# Nanobody variants against a bacterial DUF4286 domain-containing protein

A glutamine on a helix was the most distinctive residue of the site on this bacterial DUF4286 domain-containing protein. The starting nanobody surrounded it with side chains and also hydrogen-bonded to it. All structures and effects on binding described here came from computation, and none was measured.

Target sequence: MATVLFMVKASIPKEKEEAFNRWYDEVHVPMFLQFNGAVSARRYKAILGEDKYQYLAMYELKDEATFQKLMDSDHFKALKADYDAKFGSVSERARVAYVQVFP

Starting nanobody: QVQLVETGGGLVQPGGSLRLSCAASGFAFDSSFMGWARQVPGKGLEWVSRINVDGSIGYQDSVKGRFTISRDNAKSTVYLQMNSLKPEDTAVYYCAKFNKVNGVFTLLWGQGTQVTVSS

The two are predicted to dock like this:
């Protein structure tokens, strides 16, 4: 079954970085994982290249139908609203998603 | 080894109350996200409630005002107080813990406890 990787890149000013990472790992990720069909998450910090965004959250969803349900869900709206309330004025995001093609 | 054991389910009349317990072992309970989900017959698994590491709490809209999540760190137990129960609350209720292994975040689930709301 082909999975989907949903990736959210984020910028954050250095003075907010510690609070952002703690909140992201301890509050935002667990909230995301409560969505039915969200399999796992990982977070990464940029180490190479010219990238505006220092952080990447990578969520695995069980299939493309689940990803479409997420995009249309009140749960995703609530996730976005929570982020915006806490960090929206200081953090920019970019979202991409990929469907598994191999194996 | 990590274990989550749900208890407190049963048969109750509409308008009644039940208190679910989730006894946790094998991890540092007081620094963990804990949550509840339910498997509704003929529908999928849906989240019900959560209590975060920082103590903040969330509820699904359909249970807000009727259900209360709480934790007792001394007993390594999370609770779900369910008041004003309705037939649509009939489900298997699962406790969940936030899990981090080798940099991968997941939720781990218990075995579940049946709640039946019926005349």
């Amino acid at each position: 079954m082909a999975t989907v990787l949903f990736m959210v890149k984020a910028s954050i000013p250095k003075e907010k970085e510690e609070a952002f990472n703690r909140w992201y790992d301890e509050v935002h990720v667990p909230m995301f994982l409560q969505f039915n069909g969200a399999v796992s998450a990982r977070r990464y910090k940029a180490i190479l290249g010219e990238d505006k965004y220092q952080y990447l959250a990578m969520y695995e969803l069980k299939d493309e139908a689940t990803f479409q349900k997420l995009m249309d869900s009140d749960h995703f709206k609530a996730l976005k609203a929570d982020y915006d309330a806490k960090f929206g004025s200081v953090s920019e995001r970019a979202r991409v998603a990929y469907v598994q093609v191999f194996p | 080894q990590v274990q989550l054991v749900e208890t407190g389910g049963g048969l109750v009349q509409p308008g009644g109350s039940l208190r679910l317990s989730c006894a946790a072992s094998g991890f540092a309970f007081d620094s963990s996200f804990m949550g509840w989900a339910r498997q509704v017959p003929g529908k999928g698994l849906e989240w019900v409630s959560r209590i975060n590491v920082d103590g903040s709490i969330g509820y699904q809209d359909s249970v807000k005002g009727r259900f209360t999540i709480s934790r007792d760190n001394a007993k390594s137990t999370v609770y779900l107080q369910m008041n004003s129960l309705k037939p649509e609350d009939t489900a298997v209720y699962y406790c969940a813990k936030f899990n981090k292994v080798n940099g991968v975040f997941t939720l781990l689930w218990g075995q579940g406890t049946q709640v039946t709301v019926s005349s």

Residues are numbered sequentially along each chain, not by an antibody scheme. The glutamine, target Q34, lay in a helical stretch beginning at D25, and the site extended onto a strand that included S40, A41 and R42. The binder met the helical part with F33 in CDR1, W47 and S49 in the framework, R50, N52 and V53 in CDR2, and F98 and L107 in CDR3. Its CDR3 residues V104, F105 and T106 ran along the strand. Each variant was compared with the reference, meaning the best design up to that point, which at first was the starting nanobody.

1. F105H, in CDR3, was expected to hurt binding, and the starting design remained the reference. The phenylalanine had rested against target V29 and A41 while its backbone hydrogen-bonded to that of A41. Histidine preserved both interactions with A41 but no longer reached V29. A smaller, more polar ring was probably a poorer partner for this hydrophobic spot between helix and strand.

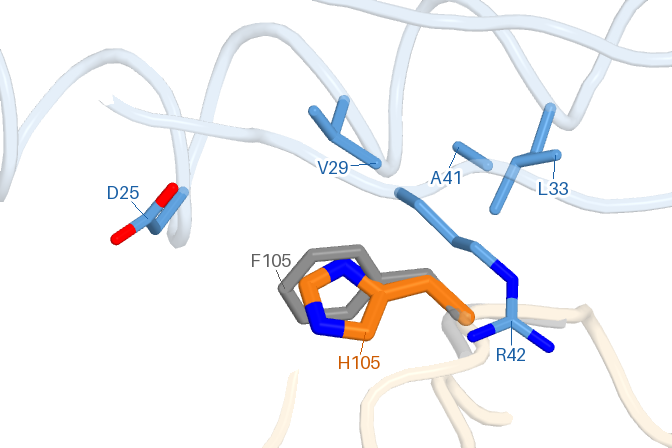
F105H is shown with the old side chain in gray, the new one in orange, and target D25, V29, L33, A41 and R42 in blue. Dashes in these pictures mark polar contacts in a single prediction; the text follows the consensus of the predictions, so the two can differ.

2. The CDR1 substitution F33W was expected to help, and this variant became the reference. Tryptophan lay against target P30 and Q34, just as phenylalanine had. With the partners unchanged, the gain may have come from the broader indole covering more of the proline ring and the glutamine side chain. Aromatic faces generally pack well on proline.

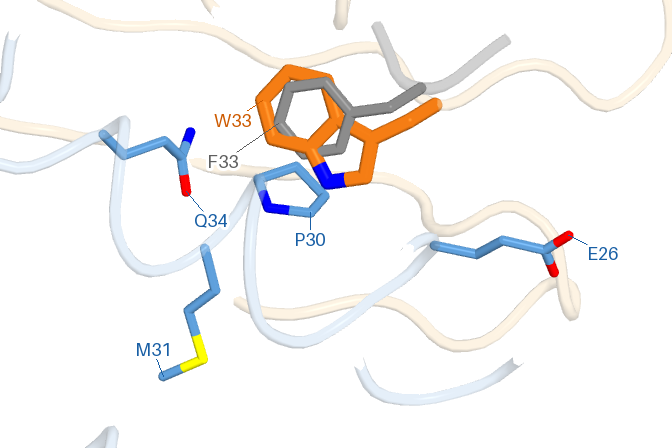
F33W is shown beside target E26, P30, M31 and Q34.

3. R50S, in CDR2, was expected to hurt badly and was not kept. Arginine had lain along target M31 and Q34 and formed a hydrogen bond to Q34. With serine, the nanobody could not be placed reliably on the target. Serine can also make hydrogen bonds, but it presumably lacked the length to replace either the polar tip of arginine or its packing surface.

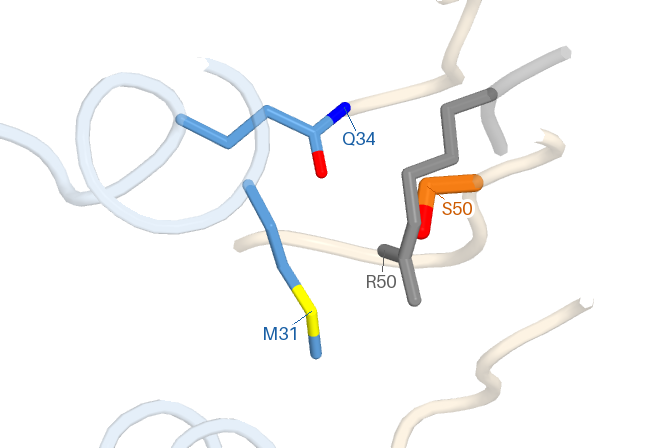
R50S appears with target M31 and Q34.

4. Also in CDR2, N52T was expected to hurt considerably, so asparagine stayed. It had been in contact with target V27, whereas threonine made no consistent contact with the target. Threonine branches close to the backbone and has less reach, which may have kept it from filling the same space beside the valine.

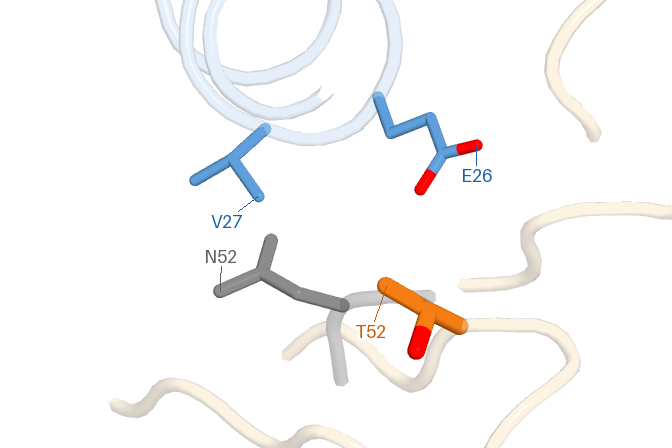
N52T is drawn next to target E26 and V27.

5. The CDR3 variant F105L was expected to hurt binding severely and was set aside. In the reference, which now carried W33, binder F105 touched target D25 as well as V29 and A41, and retained its backbone hydrogen bond to A41. The leucine variant gave no dependable model of the complex. Hydrophobicity alone was apparently insufficient here, and the flat shape and reach of the phenyl ring probably mattered.

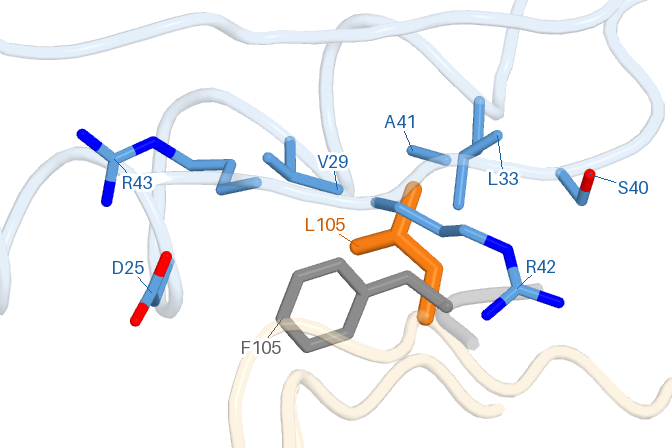
F105L is laid onto the earlier design's pose, among target residues including D25, V29, A41 and R42.

6. W33T, in CDR1, was expected to hurt greatly, and tryptophan was retained. The indole had covered target P30 and Q34, but with threonine the nanobody's position became uncertain. Taken with the earlier preference for tryptophan over phenylalanine, this suggested that the helix surface favored a broad aromatic face, which a short polar side chain could not supply.

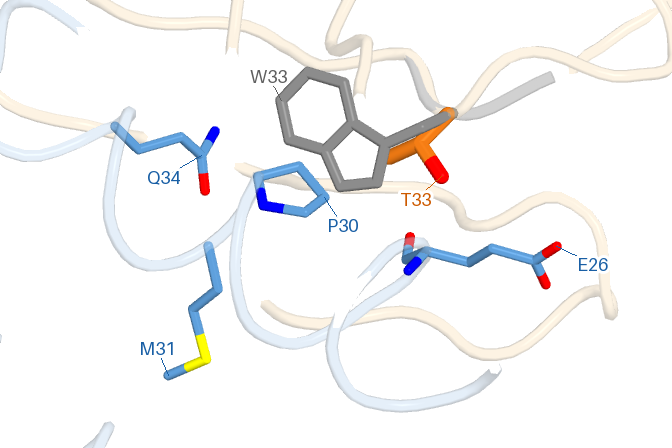
W33T is overlaid on the earlier design's pose, with target E26, P30, M31 and Q34.

7. The CDR2 substitution N52E was expected to hurt by a wide margin and was dropped. Asparagine had sat against target V27, while the glutamate variant had no trustworthy placement. Glutamate added both length and a negative charge near target E26. Crowding or repulsion could therefore have contributed, though the variant did not separate the two.

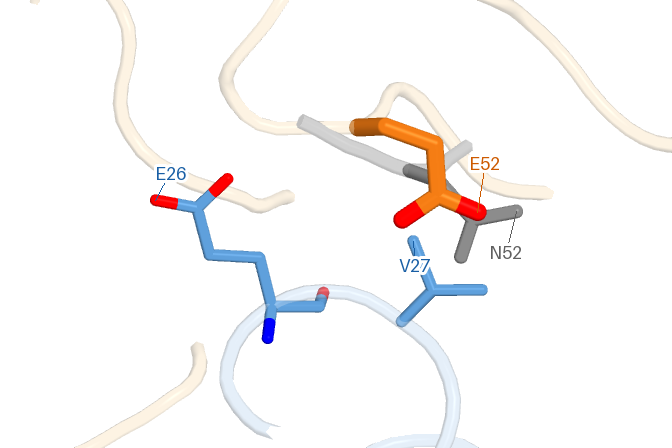
Target E26 and V27 are shown alongside the binder's N52E substitution.

8. T106E, in CDR3, was expected to hurt markedly, leaving the reference unchanged. Threonine had contacted S40 on the target strand, and no reliable complex emerged with glutamate. Because threonine favors an extended backbone, it may have helped align its neighbor, binder F105, for the hydrogen bond to target A41. A long, charged side chain was plausibly less suited to that role.

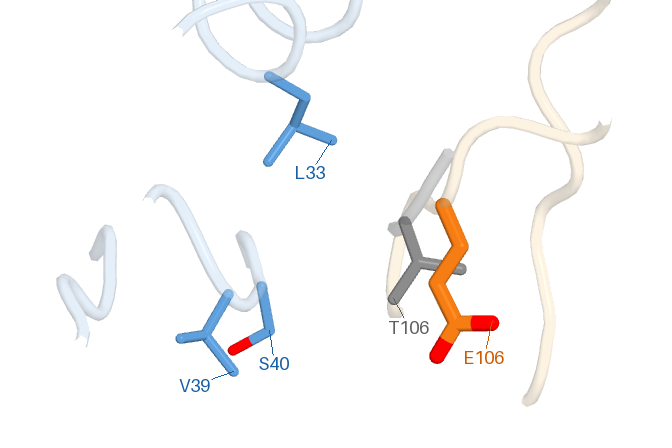
T106E is shown near target L33, V39 and S40.

9. With N52D in CDR2, the change was expected to hurt a great deal, and it was not carried forward. Aspartate still touched target V27, but the hydrogen bonds to target Q34 from the binder's S49 backbone and from R50 were both lost. Aspartate has nearly the shape of asparagine, so its charge near target E26, or the missing amide donor, probably shifted the loop. A preserved local contact thus concealed damage elsewhere in the interface.

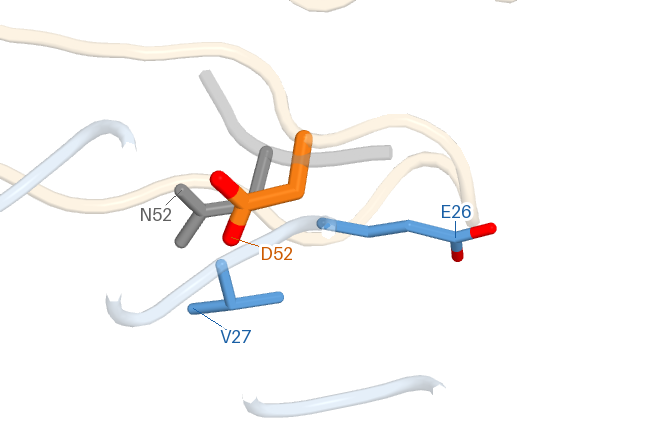
N52D appears beside target E26 and V27.

10. G35Q, in CDR1, was expected to hurt sharply, so glycine was kept. It had only grazed target Q34, yet the glutamine variant could not be positioned with any confidence. The likely value of glycine was the room it left. A full side chain here may have collided with Q34 or displaced the binder residues gathered around it.

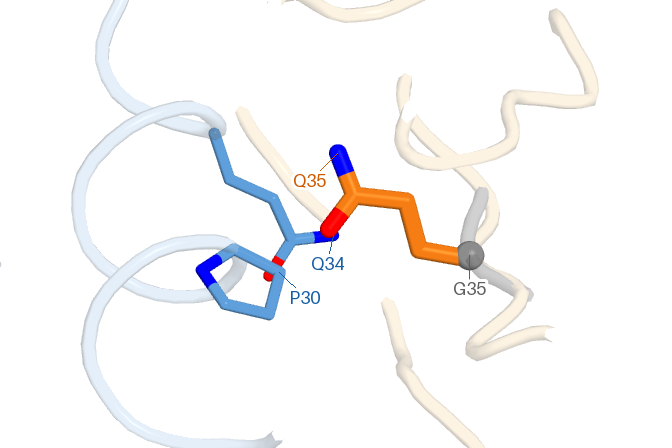
G35Q is superimposed on the earlier design's pose, with target P30 and Q34.

11. In CDR3, L107Q was expected to hurt substantially and was rejected. Leucine had nestled against target L33 and Q34, whereas glutamine left the arrangement of the complex unresolved. Leucine against leucine is a natural hydrophobic pairing. An amide in the same place would probably have had to shed water without gaining enough hydrogen bonds in return.

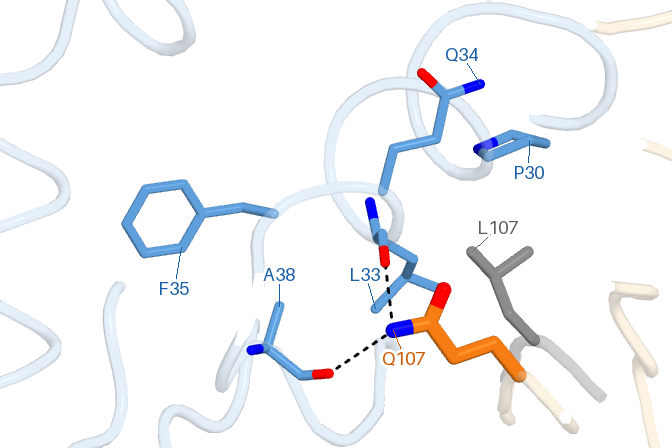
L107Q is drawn among target P30, L33, Q34, F35 and A38.

12. L107A, at the same position, was expected to hurt heavily, and leucine stayed in the reference. The nanobody adopted a different pose, in which alanine met target V27 instead of L33 and Q34. That contact reflected the rearrangement and was no sign of an improved fit. Together with the glutamine result, this implied that the position needed bulk as well as nonpolar character.

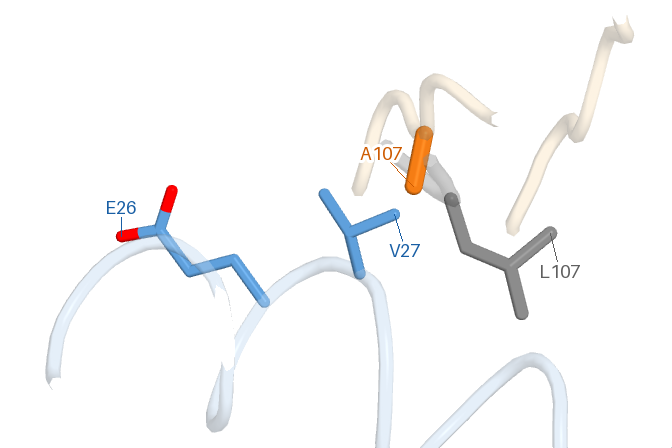
L107A is shown with target E26 and V27, with the earlier binder laid onto the variant's pose.

13. The CDR3 substitution G103N was expected to make little difference, and the reference was left as it was. Glycine had only brushed target A41 and R42, and asparagine did the same. Unlike binder G35, this glycine seemed to lie at the rim of the interface, where the added side chain had room but found nothing useful to engage.

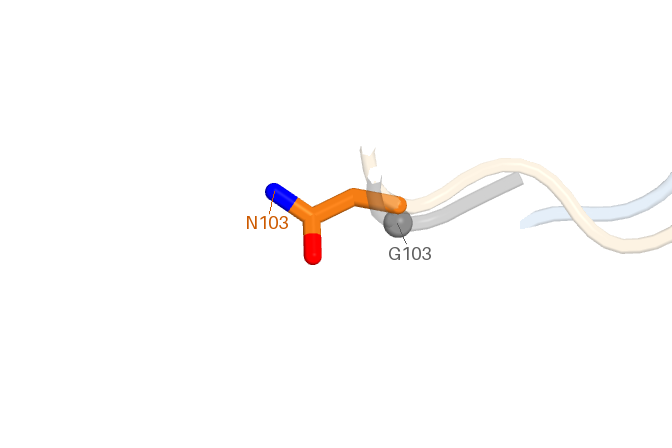
G103N is shown with no target residue close enough to be drawn.

14. R50G, in CDR2, was expected to hurt severely and was discarded. It removed the side chain that had contacted target M31 and hydrogen-bonded to Q34, and no credible placement of the nanobody remained. Glycine may also have loosened the backbone. Since serine had fared similarly, however, the simpler inference was that both variants missed the reach and interactions of arginine.

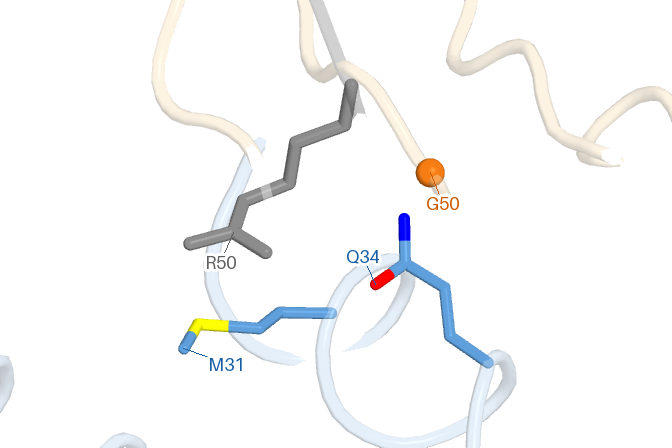
Target M31 and Q34 are drawn next to the binder's R50G substitution.

15. F105W, in CDR3, was expected to hurt greatly, so phenylalanine remained. Its ring had fitted against target D25, V29 and A41, with a backbone hydrogen bond to A41, while the tryptophan variant yielded no convincing complex. The indole was probably too large for the space between helix and strand. With histidine and leucine also disfavored, this spot appeared to select for size and shape as well as hydrophobicity.

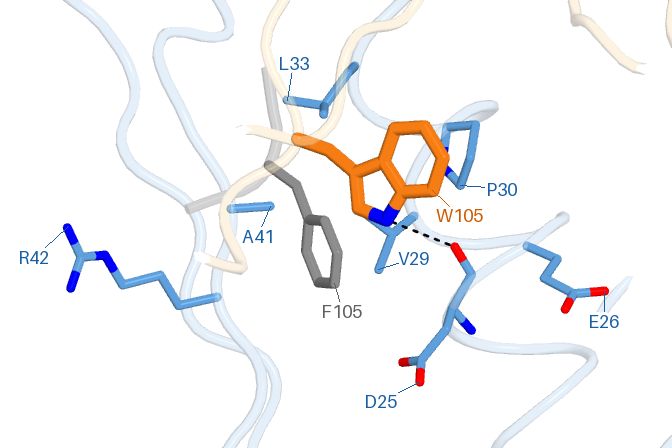
F105W appears among target residues including D25, V29, L33 and A41.

16. V101E, in CDR3, was expected to help, and it joined W33 in the new reference. Neither valine nor glutamate made a persistent contact with the target, so the contacts did not explain the gain. Replacing an exposed hydrophobic group, altering the loop's preferred shape or adding a longer-range electrostatic attraction were all possible causes, but none was established.

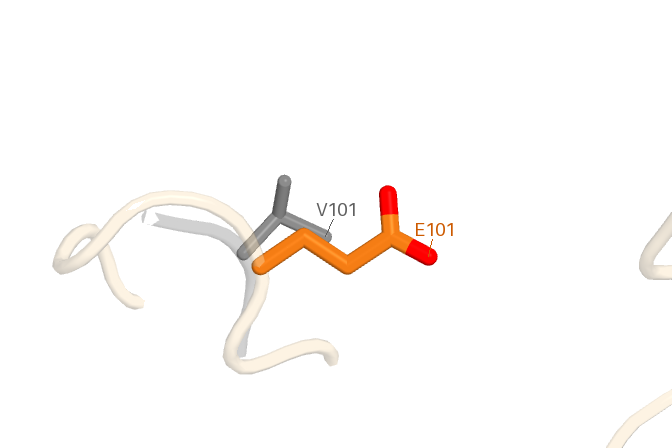
V101E is shown without target residues, as none lay near enough to draw.

17. The CDR3 substitution F98L was expected to help and was adopted into the reference. Phenylalanine had contacted target V29, P30 and L33, whereas leucine touched only P30. The predicted improvement therefore came with a narrower footprint, and the contacts alone did not account for it. A smaller, more adaptable hydrophobic side chain may have let the surrounding binder residues settle more comfortably against the helix.

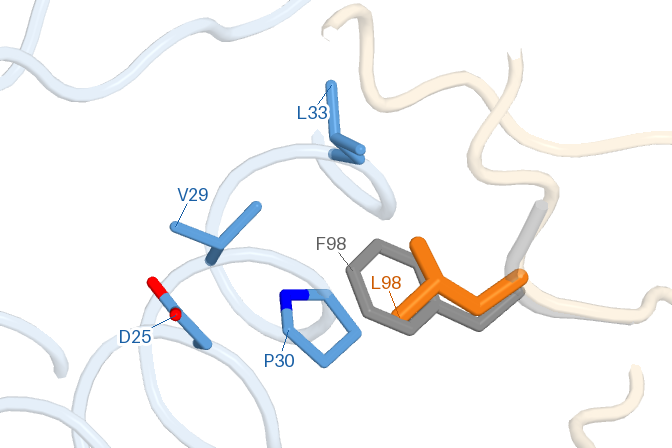
F98L is shown with target D25, V29, P30 and L33.

The best design overall was variant 17, which combined F33W, F98L and V101E. It was predicted to bind far better than the starting nanobody, and its interface was modelled with confidence.

Final nanobody: QVQLVETGGGLVQPGGSLRLSCAASGFAFDSSWMGWARQVPGKGLEWVSRINVDGSIGYQDSVKGRFTISRDNAKSTVYLQMNSLKPEDTAVYYCAKLNKENGVFTLLWGQGTQVTVSS

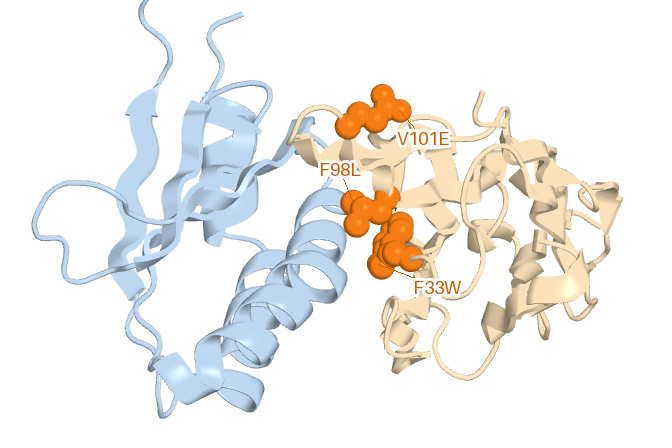
The whole final complex is shown with the target in pale blue, the binder in pale orange, and the side chains from F33W, F98L and V101E as orange spheres.

The predictions favored a binder that enclosed target Q34, covered the hydrophobic helix surface beside it and paired with the strand at A41. Around Q34, that meant a broad aromatic at binder position 33, with tryptophan the best tried, a long hydrogen-bonding arginine at 50, a bulky nonpolar leucine at 107, and glycine at 35, apparently to leave room. Binder W47 also contacted target Q34 and H75, and the binder's S49 backbone hydrogen-bonded to Q34. Neither was varied, nor were binder V53 and V104, which met target E26 and R42 respectively.

Along the strand, the predictions favored phenylalanine at binder position 105, bridging target V29 and A41, and threonine at 106 against target S40. Beside target V27, the neutral amide of binder N52 was preferred to every alternative tried. Leucine was favored over phenylalanine at binder position 98, facing target P30, and glutamate over valine at 101, away from direct contact.

The changes to avoid, on these predictions, were shortening binder residues 33, 50 or 107, making 107 polar, putting a large side chain at 35, and placing an acid at 52 or 106. Even seemingly conservative substitutions at 52 and 105 were expected to hurt.